The target was the endoribonuclease YbeY from Pseudomonadota.

Target sequence: MKRTVRSEGLGVRSNTSRLTPHASPAKVAVQYACPAAGLPGEAEIIRWARAALTDRRGSITVRIVDEQEGAALNRSYRHKRGATNVLSFPFEPPEGVAPSVQDYLGDIVICAPVVAREAQEQHKPGEAHWAHMVVHGCLHLVGHDHQREAEARTMEALETRIMDKLSYPDPYLEHELPNL

Starting minibinder: MEKLLATSKFDGVTYEFYRDTDTGELSVYAYDEDGNELDESSIDDFILAQFEMTVQIQELLKR

All structures and changes in binding described here came from computation, not from measurement.

## Mutant 1: Y31->L and T54->D

With Y31->L and T54->D, the binder came out far behind the starting design in the prediction. Binder Y31, on the third strand, had rested against target K2 and hydrogen-bonded to it, while T54, on the helix, had hydrogen-bonded to target Q31. The mutant could not be placed reliably on the target. Leucine lacks tyrosine's hydroxyl, and aspartate may have brought an unwelcome charge near target D107, but neither substitution was tested alone.

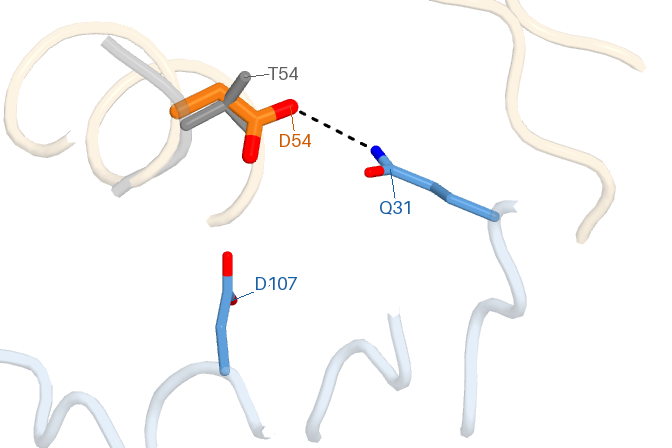
T54->D beside target Q31 and D107, with the old side chain gray, the new one orange and target residues blue. The close-ups each come from a single predicted structure, whose polar contacts are dashed; the discussion ignores those that don't recur across predictions.

## Mutant 2: S8->A and F46->H

The pair S8->A and F46->H was predicted to be very harmful. On the first strand, binder S8 had only grazed target A29, V30 and Q31, whereas helix residue F46 had nestled among target K27, A29, S59 and Y104. No dependable binding arrangement emerged. A smaller, more polar ring plausibly suited that site poorly, although S8->A may have contributed.

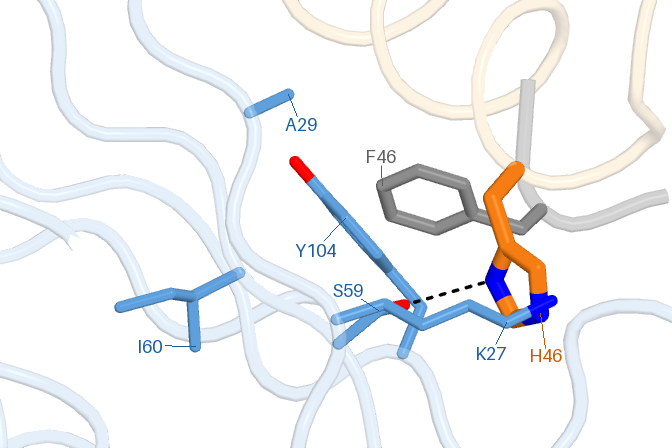
F46->H with target K27, A29, S59, I60 and Y104.

## Mutant 3: F51->T

F51->T, in the binder's helix, was expected to give a much weaker binder. F51 had made no consistent target contact, so direct contacts did not explain why the mutant's placement became uncertain. The large ring may have supported the binder's own fold, and threonine is also less comfortable in a helix.

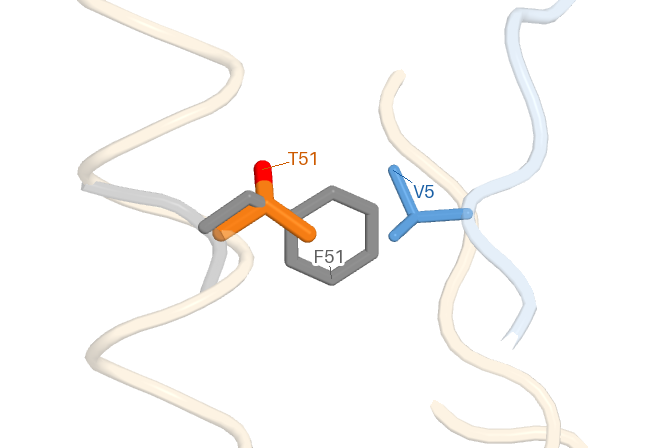
F51->T near target V5.

## Mutant 4: K3->E and E52->D

Together, K3->E and E52->D were predicted to make binding much tighter, and this mutant became the running best. Binder position 3, on the first strand, had no lasting target contact with either side chain. In the helix, E52 had leaned on target F91, which the shorter aspartate only brushed.

Elsewhere, binder S8 and K9 gained contacts with target Q31 and Y32, respectively, while binder L48 lost target L10 and binder L61 lost target A72. The binder may have settled differently against the target's strand, but the gain could not be assigned to either substitution.

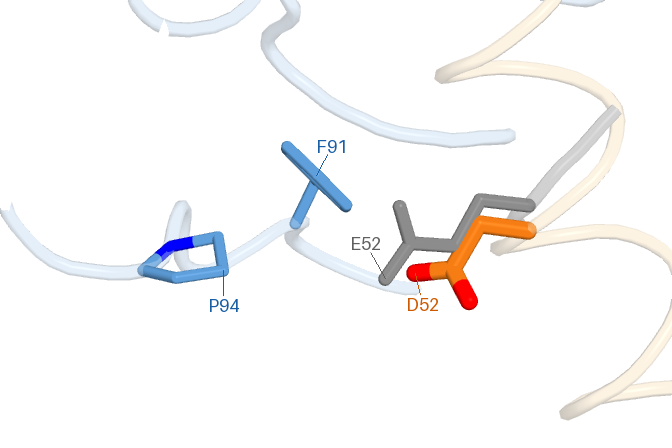
E52->D with target F91 and P94.

## Mutant 5: L26->N

L26->N, on the binder's third strand, was far inferior to the running best by the score. Neither leucine nor asparagine touched the target consistently, though binder K9 lost its contact with target Y32. The cause may have been indirect, since asparagine is polar and less suited to a strand than leucine.

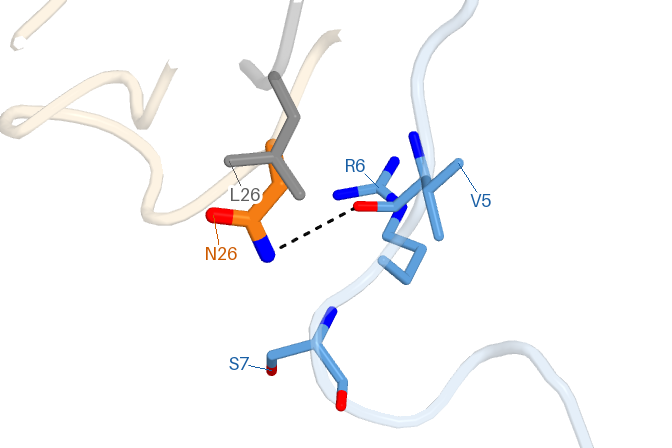
L26->N near target V5, R6 and S7.

## Mutant 6: L61->A

The prediction put L61->A ahead, making it the new running best. Near the end of the binder's helix, leucine had lain against target E69 and L73, and alanine kept only L73. Binder Q50 also switched its hydrogen bond from target T61 to Q31, and binder L60 lost contact with target Y77. A smaller side chain may have let the helix seat better while still offering L73 a nonpolar partner.

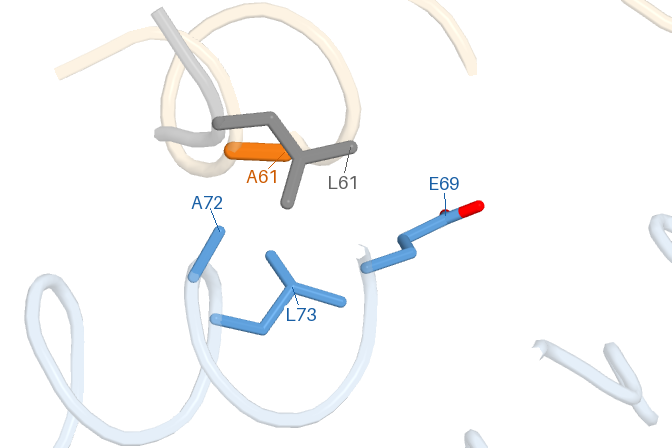
L61->A with target E69, A72 and L73.

## Mutant 7: L26->N

Made on the updated running best, L26->N was predicted to bind more weakly. Here binder L26 had rested against target V5 and shared a backbone hydrogen bond with it. Asparagine merely skimmed target T4 through S7, and binder Q50 lost its bond to target Q31. Both tests fitted the idea that leucine helped keep this strand in place, whether or not it touched the target.

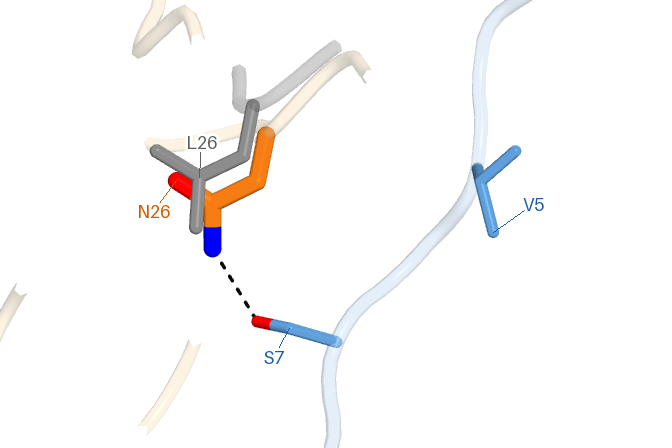
L26->N beside target V5 and S7.

## Mutant 8: D44->W

D44->W, in the loop before the binder's helix, fell far behind in the prediction. Aspartate had formed a salt bridge with target K27, whereas tryptophan found no stable partner. Binder Q50 moved its hydrogen bond from target Q31 back to T61, binder S8 lost target Q31, and binder D52 gained target L10. Trading a charge pair for a bulky ring with nothing to rest on was the likely cost.

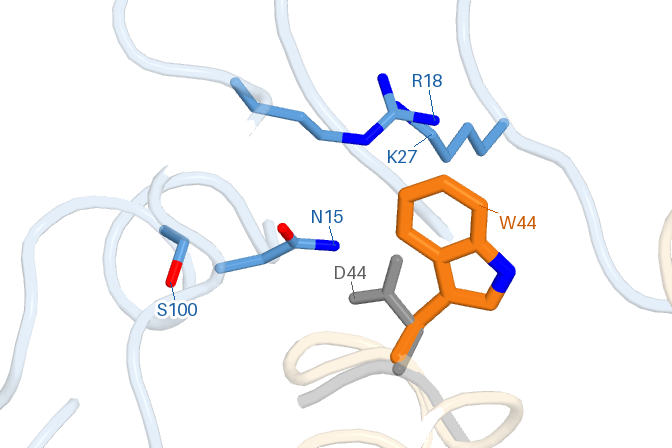
D44->W with target N15, R18, K27 and S100.

## Mutant 9: Q50->E

Q50->E was predicted to be helpful and was carried forward into the running best. In the binder's helix, glutamine had hydrogen-bonded to target Q31 and touched T61. Glutamate kept both interactions and added contact with target Y104, although binder S8 lost target Q31 and binder A49 lost target V101. With the same reach as glutamine, the carboxylate may have accepted the hydrogen bond more strongly.

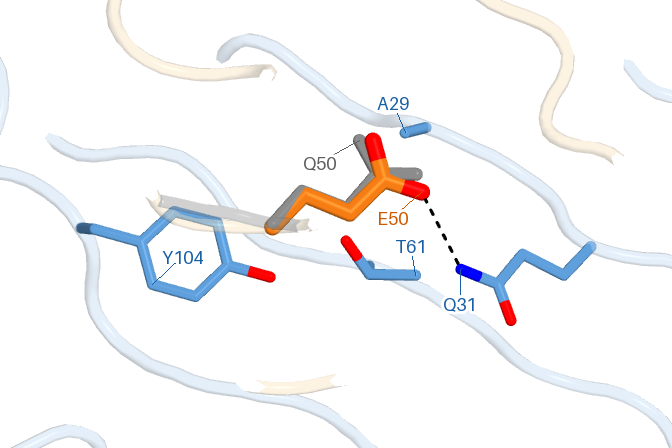
Q50->E with target A29, Q31, T61 and Y104.

## Mutant 10: E50->F

The mutant carrying E50->F was expected to be a far weaker binder. Binder E50 had bonded to target Q31 while lying against T61 and Y104, and with phenylalanine the complex could not be modelled with confidence. The ring could not make that hydrogen bond and may also have crowded the site.

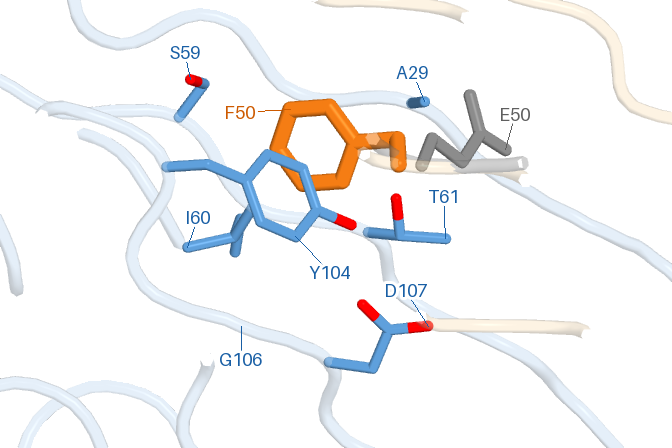
E50->F, laid onto the earlier design's pose, with target A29, S59, I60, T61, Y104, G106 and D107.

## Mutant 11: I43->T and E50->D

Combining I43->T and E50->D left predicted binding about the same, so neither was kept. In the binder's loop, I43 had no regular target partner, and threonine just reached target R3. Binder D50 preserved the glutamate's contacts and added a hydrogen bond to target T61, but sat close to the like charge of target D107.

Binder S8 and A49 gained target Q31 and F91, respectively, while binder F10 lost target V28. The extra bond and the repulsion may have offset each other, though the paired substitutions left this unresolved.

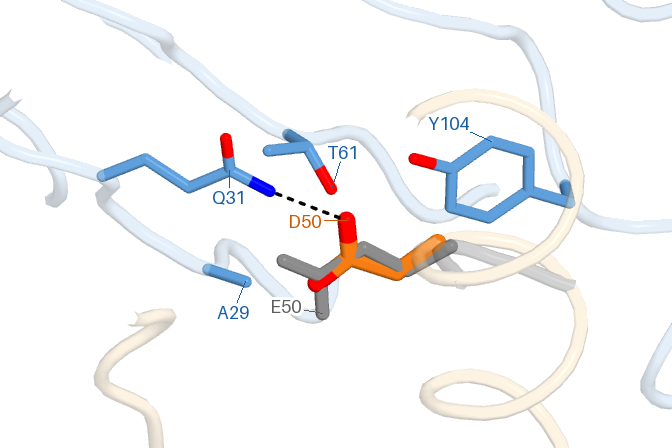
E50->D with target A29, Q31, T61 and Y104.

## Mutant 12: D45->V

D45->V, at the start of the binder's helix, was predicted to be harmless but brought no gain, and was not adopted. Aspartate had formed a salt bridge with target R13 in the starting design, but by now it only grazed target R13, S100 and V101. Valine brushed the last two. There was apparently little left to lose here.

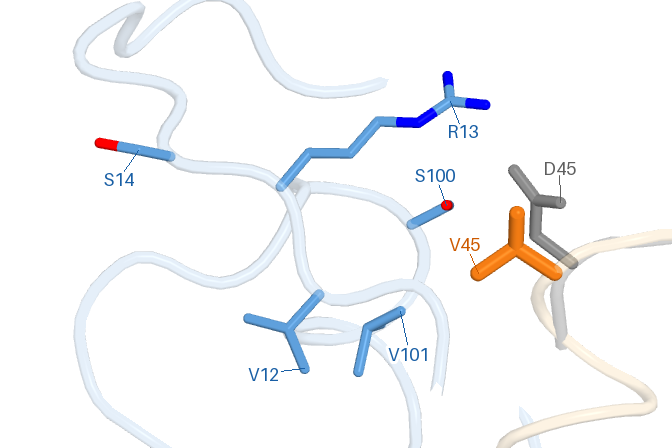
D45->V with target V12, R13, S14, S100 and V101.

## Mutant 13: F46->L

By the score, F46->L was inferior to the running best. Leucine kept the phenylalanine's contacts with target K27, S59 and Y104 but no longer reached A29, and the salt bridge from binder D44 to target K27 disappeared. A new hydrogen bond from binder E25 to target T4 and a contact from binder D45 to target V101 did not compensate. Alongside the earlier histidine mutant, this suggested that the site needed a large nonpolar ring.

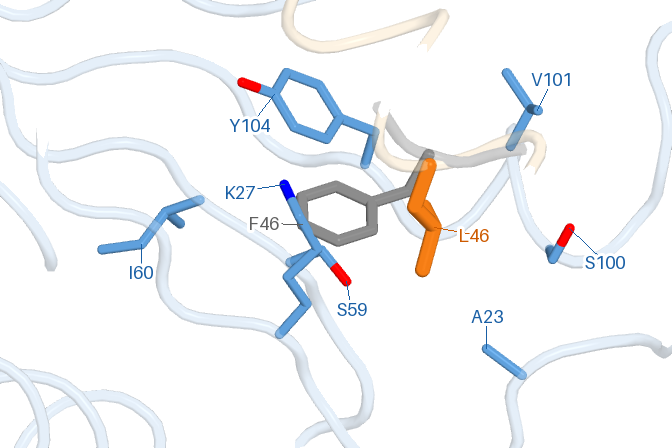
F46->L with target A23, K27, S59, I60, S100, V101 and Y104.

## Mutant 14: E2->D

E2->D, on the binder's first strand, made no real difference in the prediction, and the running best stood. Neither acid held a contact with the target. The binder shifted its modelled position, which the contacts at this residue did not explain.

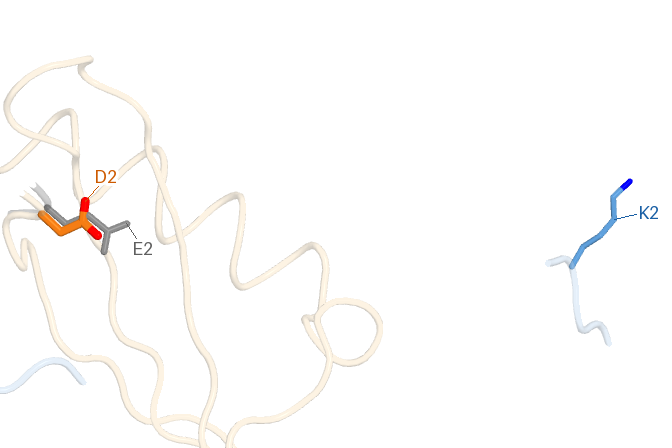
E2->D near target K2.

## Mutant 15: E50->L

With E50->L, the binder was predicted to bind much more weakly. Leucine kept contact with target Y104 and gained A29, but lost T61 and the hydrogen bond to Q31. Binder S8 bonded to target Q31 instead, without rescuing the result. Since both leucine and phenylalanine fared badly, position 50 probably needed polarity more than added nonpolar surface.

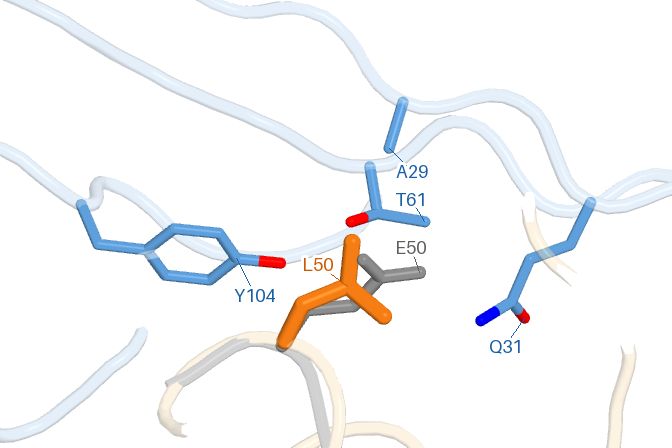
E50->L with target A29, Q31, T61 and Y104.

## The final design and what the predictions favored

The best design overall was mutant 9, carrying K3->E, Q50->E, E52->D and L61->A. It was predicted to bind much more tightly than the starting design, with a confidently modelled interface.

Final minibinder: MEELLATSKFDGVTYEFYRDTDTGELSVYAYDEDGNELDESSIDDFILAEFDMTVQIQELAKR

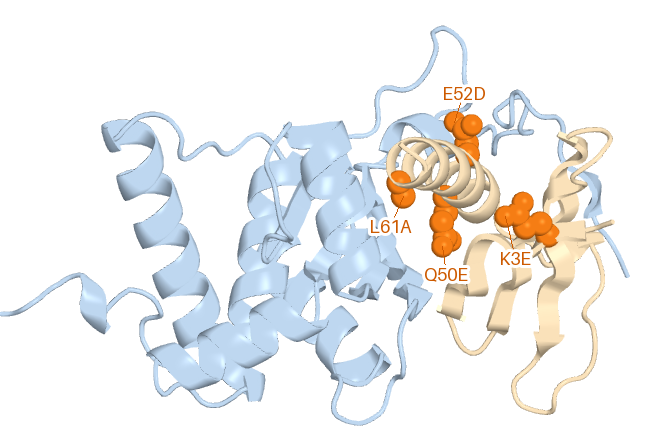
The whole final complex, with the target pale blue, the binder pale orange and side chains that differ from the start as orange spheres.

The predictions favored a binder that paired a strand with the target's sheet and laid a helix alongside. Binder K9 made a backbone hydrogen bond with target V30, and binder F10 covered target K27, V28 and A29. Further along, binder M53, I57 and L60 gathered around target F89, and binder T54 hydrogen-bonded to target Q31. None of these was varied alone.

The clearest preferences were for phenylalanine at binder position 46, among target K27, A29, S59 and Y104; an acid at 44, facing target K27; and a polar side chain at 50, bonding to target Q31. Glutamate beat glutamine there, and aspartate appeared tolerable. Alanine was preferred to leucine at 61, beside target L73. Binder E3 and D52 were supported only as a pair, while positions 2 and 45 accepted the substitutions tried.

The predictions argued against nonpolar residues at binder position 50, tryptophan at 44 and smaller side chains at 46. They also disfavored swapping binder L26 or F51 for small polar residues, even where these positions showed little direct contact with the target.